The target is a GIY-YIG catalytic domain-containing protein from Frankiaceae, possibly a single domain of it.

Target sequence: MADPEGAETLTEEVCRVLRAAPVPAASLVGPQALSVPGGPGLYAWWATPGVLPGVPAAAHPSMSLGLLYVGIAGTSLRQRIVRQHLAANTGSSTFRFTLASHLLAEGGLTPFRKGGKVLLPPAQLAWLRHWQVSYLHVSWVARPDPAEVEAAVIAAMEPPLNGDDNANHPYRQRLRELRAAFRLRADGGGAIGTTP

Starting antibody Fv: VH: EVQLVQSGAEVKKPGSSVKVSCKASGGNFSDYEYSWVRQAPGQGLEWMGGYFPKGDIINYAQKFQGRVTITADESTSTAYMELSSLRSEDTAVYYCARFAYDDDDSEDYDDLIKDYWGQGTLVTVSS VL: DIQMTQSPSSLSASVGDRVTITCRASQSGPYVYNWYQQKPGKAPKLLIYDASNLQSGVPSRFSGSGSGTDFTLTISSLQPEDFATYYCQQMGPNFWTFGQGTKLEIK

In silico complex, binder last:
């Protein structure tokens, strides 16, 4: 039901804040990572145009960026954004798994399966982090209990890389195909790589 | 404490092969990436290839494709590099190196890579 | 194919001098660029990773900068133990390329 008084809803407020000031991921390396709050909230990842061809990223209203992904941090935005989504292996970050799935050919990536997880070797994690730092922006909104608004924000913003959380998105089938191909590559084993 | 100990110096004839070993201690052998880098006398560093045992992933520099074979024996924590069809210009010191990426619970975002190098193995190719 | 070109190939300097070594990649991309120090008879050692991040234990007189295709290593006040050969390196996901090296000698 719409707000009968015409005031901005919580969902609208969160979406507005997530769009207000995305910062380059490069600005979150080193001591400037402390500028990300240590408490809970929501975040969004944005890409410069052309770096993920075929992804239908909704245009930012005033910056040359396209929306990729919306997520929450139940405990720490800083831990989620800076550690998990910029450093963790693909088994611990759905966002990095999804990026790697799209970048399989560009990066010459060779995922492998270990202990039920699909992972990248260390040099490829470093490559992926540098790709993110080079081409991505991030925005956030600090607030308690971000899970309460997550589904509504994802439905409103329609980020193409939020698989199951955005079930009606037209990109969902392609996203599933790319993720499946990434897993299949891992199950095909240790193909011999080539030099660039 | 991490150590990479390489096999001793070798003198080889042209046309033969050499296999250099690199025994690693410290940590779980299969968790790290191992690279082979050579340096001819008075020359720069030249990457030959790399191996990631956990994923069984091998990459070779194009210059050495077809002549170099990188393997490992996890039971002895030892990486190997074999170079075939040796020529005099293959005279060099051959290094193994281990690279560790700190991707778990560290709060120090400046310290993402830790490198460890073997002592080097001189291979001399002469008639 | 990435090629890494260092400048200069050799350099003479005095203790206390400010020294700058440059490295150019043949093409741009989202790659990690590192700097190594190597003393005679020793293995190389990582000095700076990802353009500007000093390894633990590296003196603060060393700094790195750059982006795109152009990268710089600076020693702000040269010390006797800094006379060595320096290498830049492009670290790709499946391939590394070293620059040809810069030999730093006592003037």
């Amino acid at each position: 039901m719409a707000d009968p008084e015409g005031a901005e809803t919580l969902t609208e407020e969160v979406c507005r804040v997530l769009r207000a000031a995305p910062v380059p991921a490069a600005s979150l390396v080193g001591p400037q990572a402390l500028s990300v709050p240590g408490g809970p909230g929501l975040y969004a990842w944005w890409a410069t145009p052309g770096v993920l061809p075929g992804v239908p990223a909704a245009a930012h209203p005033s910056m040359s960026l396209g929306l990729l992904y919306v997520g929450i941090a139940g405990t720490s935005l800083r831990q989620r954004i800076v550690r998990q989504h910029l450093a963790a292996n693909t088994g611990s970050s759905t966002f990095r798994f999804t990026l790697a799935s799209h970048l399989l050919a560009e990066g010459g990536l060779t995922p492998f399966r270990k202990g039920g997880k699909v992972l990248l070797p260390p040099a490829q994690l470093a490559w992926l982090r540098h790709w993110q730092v080079s081409y991505l922006h991030v925005s956030w909104v600090a607030r308690p209990d971000p899970a309460e608004v997550e589904a509504a924000v994802i439905a409103a913003m329609e980020p193409p890389l939020n698989g199951d959380d955005n079930a009606n998105h037209p990109y969902r089938q392609r996203l599933r195909e790319l993720r499946a191909a990434f897993r299949l590559r891992a199950d095909g084993g240790g193909a011999i790589g080539t030099t660039p | 404490e991490v150590q990479l100990v390489q096999s001793g110096a070798e003198v080889k004839k042209p046309g033969s092969s050499v296999k250099v070993s690199c025994k690693a201690s410290g940590g779980n052998f299969s968790d790290y990436e191992y690279s082979w880098v050579r340096q001819a006398p008075g020359q720069g560093l030249e990457w030959m290839g790399g191996y990631f045992p956990k994923g069984d992933i091998i990459n070779y520099a194009q210059k050495f494709q077809g002549r170099v074979t990188i393997t490992a024996d996890e039971s002895t924590s030892t990486a190997y590099m074999e170079l075939s069809s040796l020529r005099s210009e293959d005279t060099a010191v051959y290094y193994c190196a281990r690279f560790a990426y700190d991707d778990d619970d560290s709060e120090d975002y400046d310290d993402l890579i830790k490198d460890y190098w073997g002592q080097g193995t001189l291979v001399t190719v002469s008639s | 194919d990435i090629q890494m070109t260092q400048s200069p190939s050799s350099l003479s300097a005095s203790v206390g001098d400010r020294v700058t070594i440059t490295c150019r990649a043949s093409q741009s991309g989202p790659y990690v660029y590192n700097w190594y120090q190597q003393k005679p008879g020793k293995a190389p050692k990582l000095l700076i990773y990802d353009a500007s991040n000093l390894q633990s234990g590296v003196p603060s007189r060393f700094s790195g900068s750059g982006s795109g295709t152009d990268f710089t290593l600076t020693i702000s006040s040269l010390q006797p133990e800094d006379f060595a050969t320096y290498y830049c390196q492009q670290m790709g996901p499946n391939f590394w390329t070293f620059g040809q090296g810069t030999k730093l000698e006592i003037k």

All structures and binding changes described here are a computational model's predictions, not experimental observations.

The first round places H:G55F in the starting design, and predicted binding shifts very unfavorably. (H: and L: mark the antibody's heavy and light chains, each numbered sequentially; residues without a prefix are the target's.) H:Gly55, in CDR-H2, only grazes Phe112 and Gly190, and the variant has no reliable bound structure. Glycine needs little room and allows unusual backbone angles, so phenylalanine may crowd the site or distort the loop.

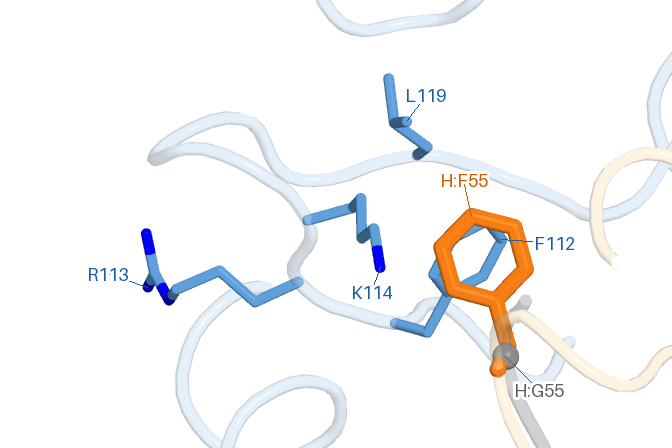
H:G55F near Phe112 and Lys114, with the variant laid onto the earlier design's pose, the old side chain in gray, the new one in orange and target residues in blue. The close-ups each come from a single predicted structure, whose polar contacts are dashed; the description keeps to bonds found in a majority of the models.

The L:P93I variant is predicted to engage the target far less strongly than the working design, which is still the starting antibody. L:Pro93, in CDR-L3, rests against Gly107, Gln124 and Trp127. With isoleucine, the model cannot place the antibody with confidence. Both residues are nonpolar, so the loss probably reflects shape: proline is compact and restrains the loop, whereas isoleucine branches close to the backbone.

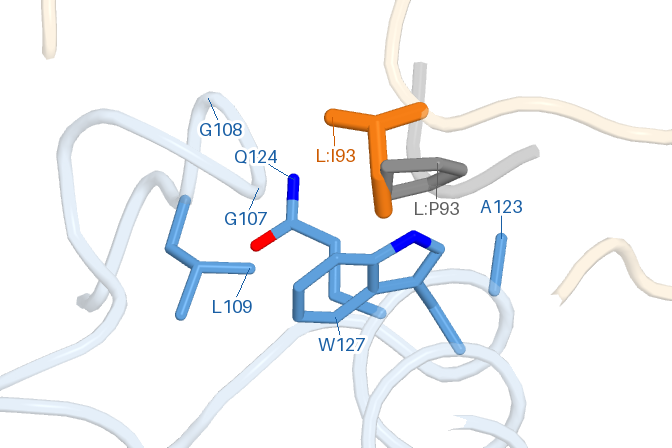
L:P93I beside Gly107, Gln124 and Trp127.

Following H:D105W and L:N94Y together, modelled binding is sharply reduced. H:Asp105, in CDR-H3, only brushes Arg83, but L:Asn94, in CDR-L3, hydrogen bonds to Gln124 and the backbone of Gly107 and Gly108. No dependable complex emerges for the variant. Replacing that small amide with a large ring is a plausible cause, although the tryptophan could also be responsible.

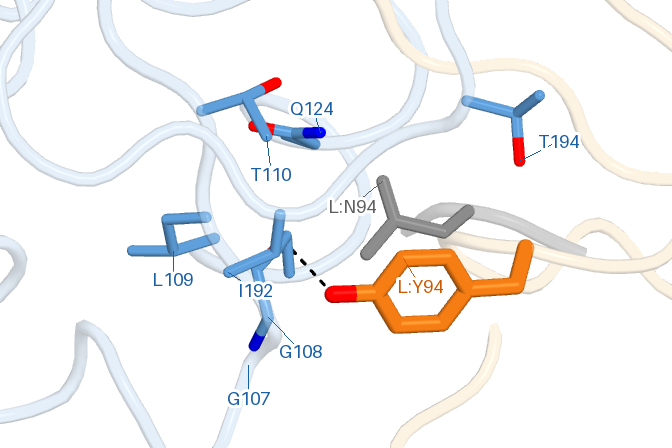
L:N94Y near Gly107, Gly108 and Gln124.

According to the prediction, the L:V32I variant binds better than the working design, and it takes that design's place. In CDR-L1, L:Val32 lies against His130, while the longer isoleucine also reaches Ala126 on the same helix. This extra nonpolar packing may explain the gain, which comes even though L:Pro30 loses contact with His130, L:Tyr31 leaves Trp127 and L:Asn94 gives up its hydrogen bond to Gln124.

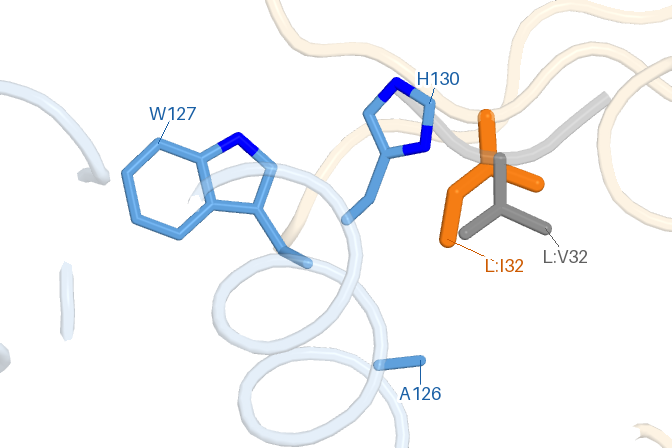
L:V32I beside Ala126, Trp127 and His130.

H:K54L and H:D105Y, placed together in the working design, shift predicted binding favorably, and both are carried forward. In CDR-H2, leucine lies against Phe112 and Lys114 just as lysine did, but without a positive charge beside Lys114. In CDR-H3, H:Tyr105 trades the aspartate's faint contact with Arg83 for packing against Arg129, whose flat charged group suits an aromatic ring. The antibody also shifts on the target: H:Tyr101 leaves Ala123, meets Leu125 and hydrogen bonds to the Ala87 backbone, while H:Glu107 reaches Ala33. Neither substitution can be credited alone.

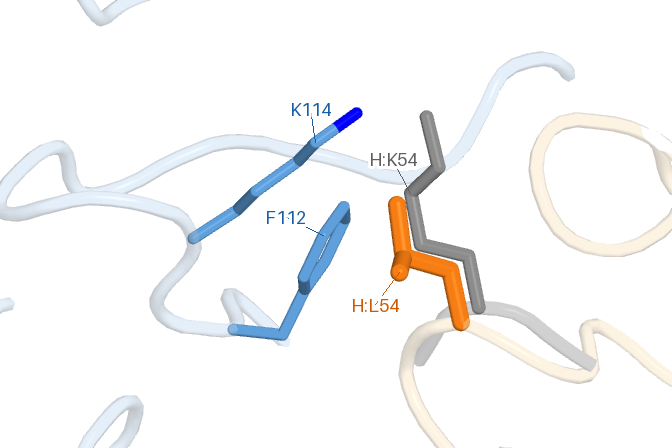
H:K54L beside Phe112 and Lys114.

The variant with H:I113L and L:P30I is expected to engage the target less strongly than the working design. H:Ile113, in CDR-H3, just touches Ala126, and leucine makes no lasting contact. In CDR-L1, L:Ile30 keeps the proline's backbone hydrogen bond to Trp127 and its packing against Trp127, Trp131 and Tyr135, and adds His130. Elsewhere, H:Asp103 meets Ala87, but H:Tyr101 returns to Ala123, and the previous round's new contacts with Ala87, Leu125 and Ala33 disappear. This suggests that a less favorable seating of CDR-H3 causes the decline.

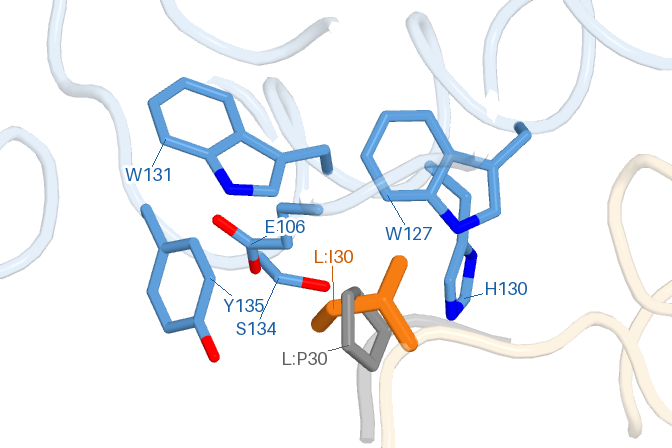
L:P30I among Trp127, His130, Trp131 and Tyr135.

Following L:P30R and L:P93V, predicted binding falls steeply. Both prolines normally lean on Trp127, and without them the model finds no trustworthy arrangement. Arginine brings a charge to the aromatic patch around L:Pro30, while valine branches like the isoleucine already tried at L:Pro93. That precedent makes valine a suspect but does not clear arginine.

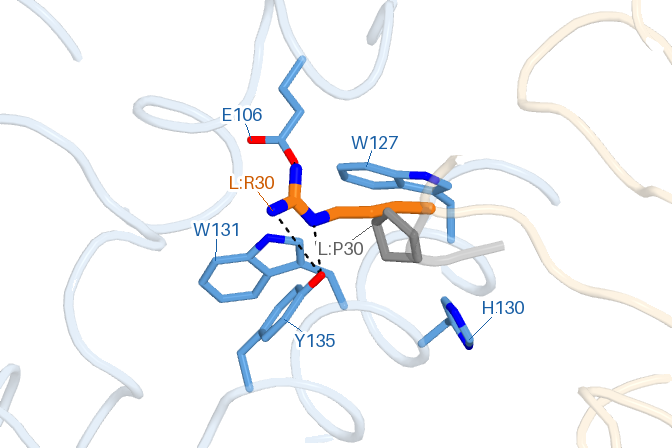
L:P30R among Trp127, Trp131 and Tyr135.

The model has the H:F52I variant binding far worse than the working design. H:Phe52, in CDR-H2, packs against Phe112, Pro121 and Pro122, and the isoleucine variant cannot be positioned reliably. Aromatic faces pack well against both proline rings and other aromatics, so this site seems to need a broad, flat side chain as well as a hydrophobic one.

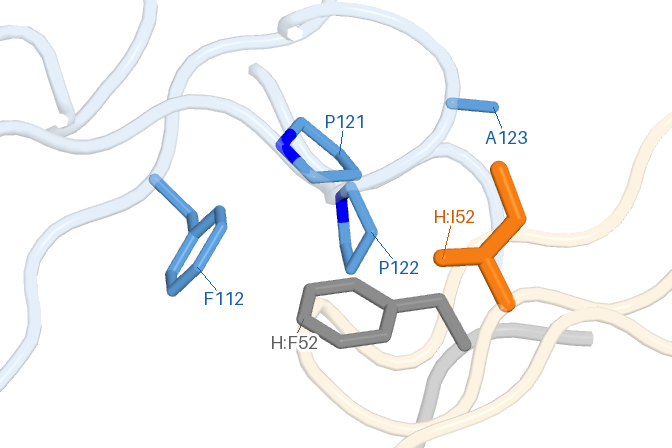
H:F52I beside Phe112, Pro121 and Pro122.

Introducing L:W96R moves computed binding in a favorable direction, and the substitution joins the working design. L:Trp96, in CDR-L3, has no persistent contact with the target, and arginine only skims Ala123. These contacts do not explain the improvement.

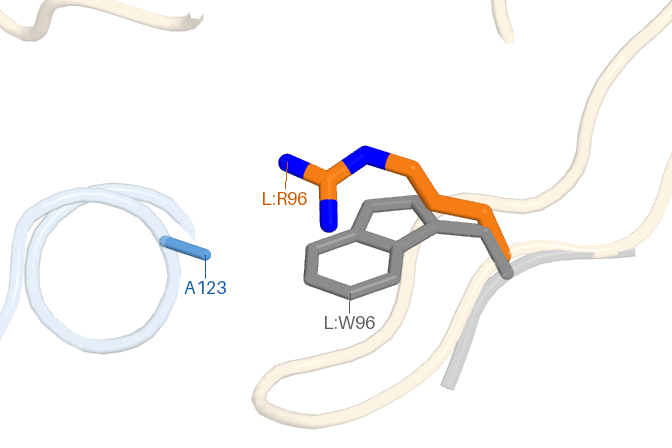
L:W96R near Ala123.

The variant with H:D103W and L:Y31H is predicted to engage the target about as strongly as the working design, and neither substitution is kept. In CDR-H3, tryptophan extends the aspartate's contact with Ala88 to Ala87. In CDR-L1, histidine preserves the tyrosine's hydrogen bond to His130, which comes from the antibody's backbone. The H:Ser106 backbone gains a hydrogen bond to Arg83, while H:Glu107 loses Ala33, so small gains and losses may cancel.

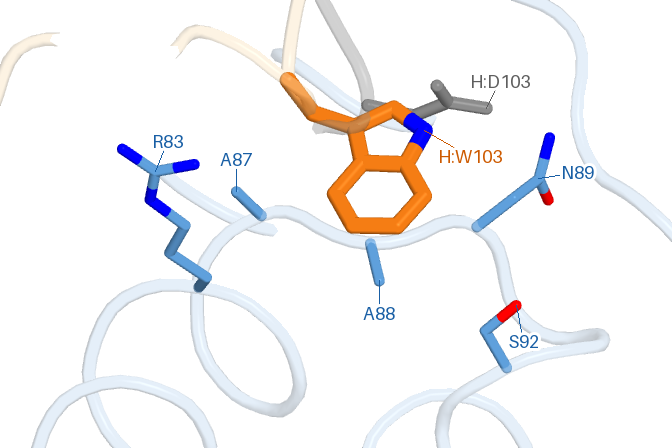
H:D103W near Ala87 and Ala88.

After H:I57H, modelled binding is essentially unaltered, and the working design keeps isoleucine. H:Ile57, in CDR-H2, rests on Thr110 and Pro121. Histidine stays against Thr110 and hydrogen bonds to its side chain and backbone, but lets go of Pro121. Meanwhile H:Glu33 loses its packing against Pro122 and Ala123 and its hydrogen bond to the Ala123 backbone. The new bonds appear only to repay these losses.

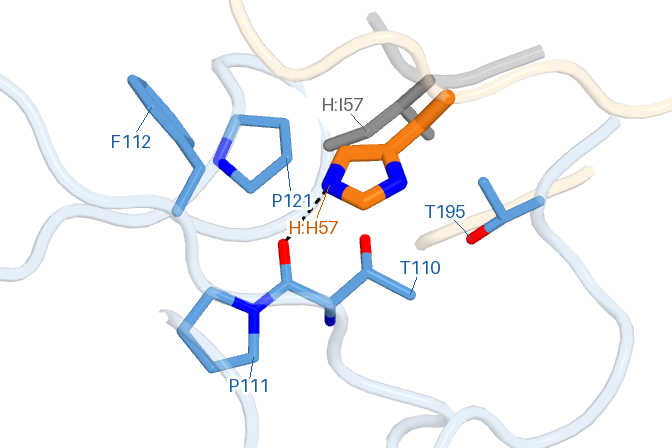
H:I57H beside Thr110 and Pro121.

By the model's estimate, the H:L54D variant binds much like the working design, so leucine stays. Aspartate keeps the contacts with Phe112 and Lys114 and forms a salt bridge to Lys114, as does H:Asp31. Exposed salt bridges often yield little because both charges must shed water, which may be the case here.

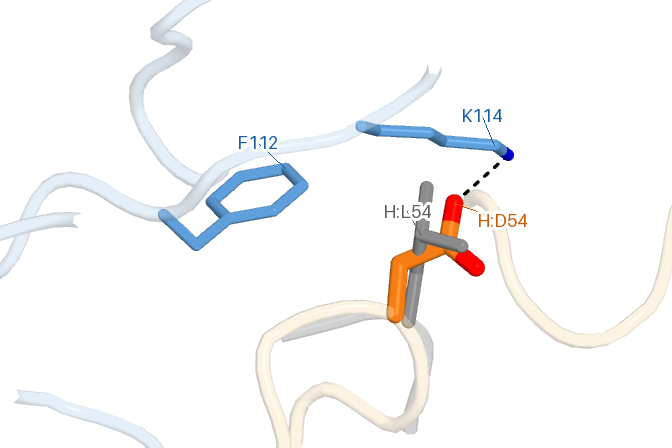
H:L54D beside Phe112 and Lys114.

H:E107D and L:I32P together leave predicted binding about where it was, and the pair is set aside. In CDR-H3, the shorter acid exchanges packing against Ala33 and Leu34 for a salt bridge to Arg83. L:Pro32 retains His130 but no longer reaches Ala126. In addition, H:Asp103 hydrogen bonds to Asn89 and L:Asp50 packs against His130. Either these gains offset the lost packing, or the Ala126 contact matters less than L:V32I suggested.

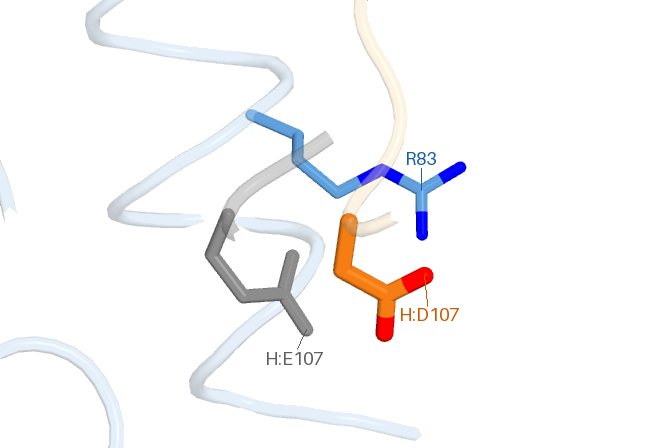
H:E107D near Arg83, with the old binder laid onto the new pose.

The variant with L:P30I alone is expected to engage the target about as well as the working design, which retains proline. Isoleucine keeps the backbone hydrogen bond to Trp127 and the packing against Trp131 and Tyr135, while trading packing on Trp127 for His130. The aromatic patch seems to accept either nonpolar residue. This points to H:I113L as the likelier cause of the earlier decline, although the working design has since acquired L:W96R.

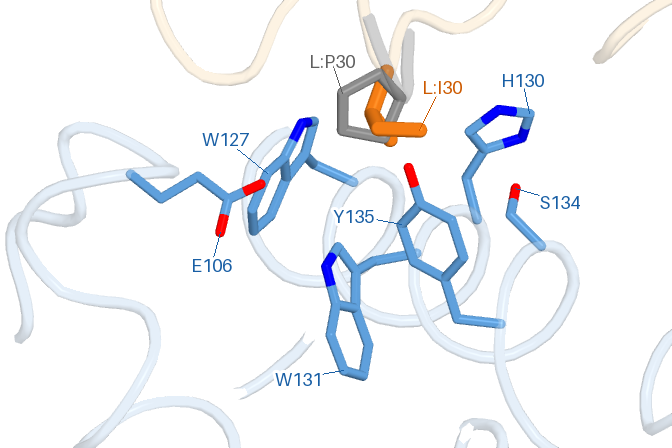
L:P30I among Trp127, His130, Trp131 and Tyr135.

Following L:F95W, computed binding is virtually unchanged, and the substitution is not adopted. In the working design, L:Phe95 of CDR-L3 has no stable hold on the target. Tryptophan reaches Pro196, and the H:Tyr105 backbone gains a hydrogen bond to Arg83. Pro196 ends the target chain and may be too mobile to reward packing.

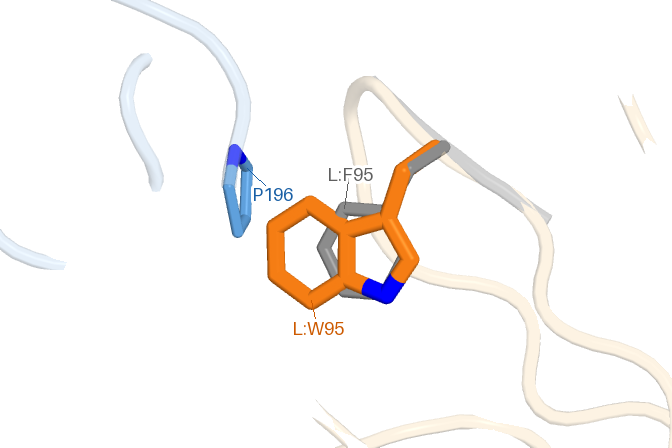
L:F95W beside Pro196.

According to the prediction, the L:Y31F variant binds much as the working design does, so tyrosine remains. The backbone hydrogen bond to His130 survives, and H:Tyr105 picks up a contact with Ala87. As with histidine at this position, the tyrosine hydroxyl appears dispensable, consistent with an interaction made through the main chain.

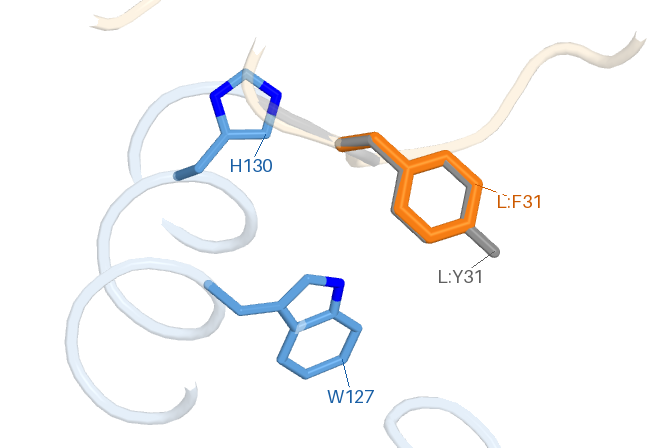
L:Y31F near Trp127 and His130.

H:Y105E and L:P93S, placed together in the working design, shift predicted binding unfavorably and are both discarded. Glutamate leaves the tyrosine's partner Arg129 to lie against Gln79 and Arg83, hydrogen bonding to Gln79. Serine stays against Gln124 and Trp127 and hydrogen bonds to the Gly107 backbone, so it may fit where isoleucine and valine did not. H:Tyr101 gains a hydrogen bond to Arg96 and L:Asp50 packs against His130, but H:Ile57 loses Thr110, H:Glu107 loses Ala33 and L:Pro30 loses Tyr135. The new polar contacts seem not to cover the lost packing, though the two substitutions cannot be separated.

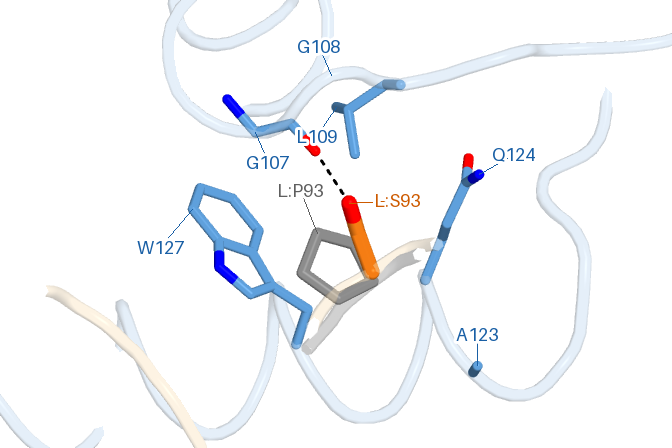
L:P93S beside Gly107, Gln124 and Trp127.

The best design overall carries L:V32I, H:K54L, H:D105Y and L:W96R. It is predicted to bind far better than the starting antibody, with a confidently modelled interface.

Final design: VH: EVQLVQSGAEVKKPGSSVKVSCKASGGNFSDYEYSWVRQAPGQGLEWMGGYFPLGDIINYAQKFQGRVTITADESTSTAYMELSSLRSEDTAVYYCARFAYDDDYSEDYDDLIKDYWGQGTLVTVSS VL: DIQMTQSPSSLSASVGDRVTITCRASQSGPYIYNWYQQKPGKAPKLLIYDASNLQSGVPSRFSGSGSGTDFTLTISSLQPEDFATYYCQQMGPNFRTFGQGTKLEIK

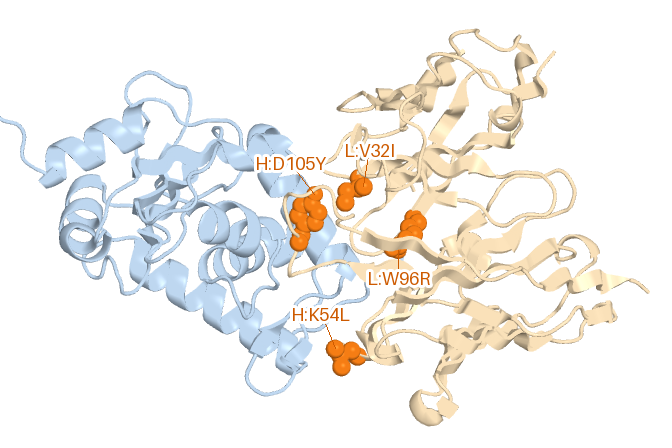
The final complex, with the target in pale blue, the binder in pale orange and side chains that differ from the start as orange spheres.

Against this target, the predictions favor close packing along the helical stretch from Pro122 to Tyr135 and on the neighboring Phe112 and Pro121. On the heavy chain, they favor an aromatic ring at H:Phe52, with H:Glu33, H:Phe99 and H:Tyr101 gathered around Pro122 and H:Tyr101 also bonding to the Ala87 backbone. H:Tyr105 lies against Arg129 alongside H:Leu112, and is favored in combination with H:Leu54, for which aspartate serves about equally well. On the light chain, they favor a nonpolar residue at L:Pro30 against the aromatic patch, isoleucine at L:Ile32 beside His130, the compact L:Pro93 against Trp127 and the small amide of L:Asn94 near Gly108 and Gln124. L:Arg96 is also preferred, for reasons its contacts do not reveal.

The predictions argue against bulk at H:Gly55, an aliphatic replacement for H:Phe52 and branched side chains at L:Pro93. Tyrosine at L:Asn94, arginine at L:Pro30 and leucine at H:Ile113 are suspect, though each was tried only in a pair. Extra hydrogen bonds and salt bridges bring no predicted benefit by themselves, especially when existing packing is given up to make them.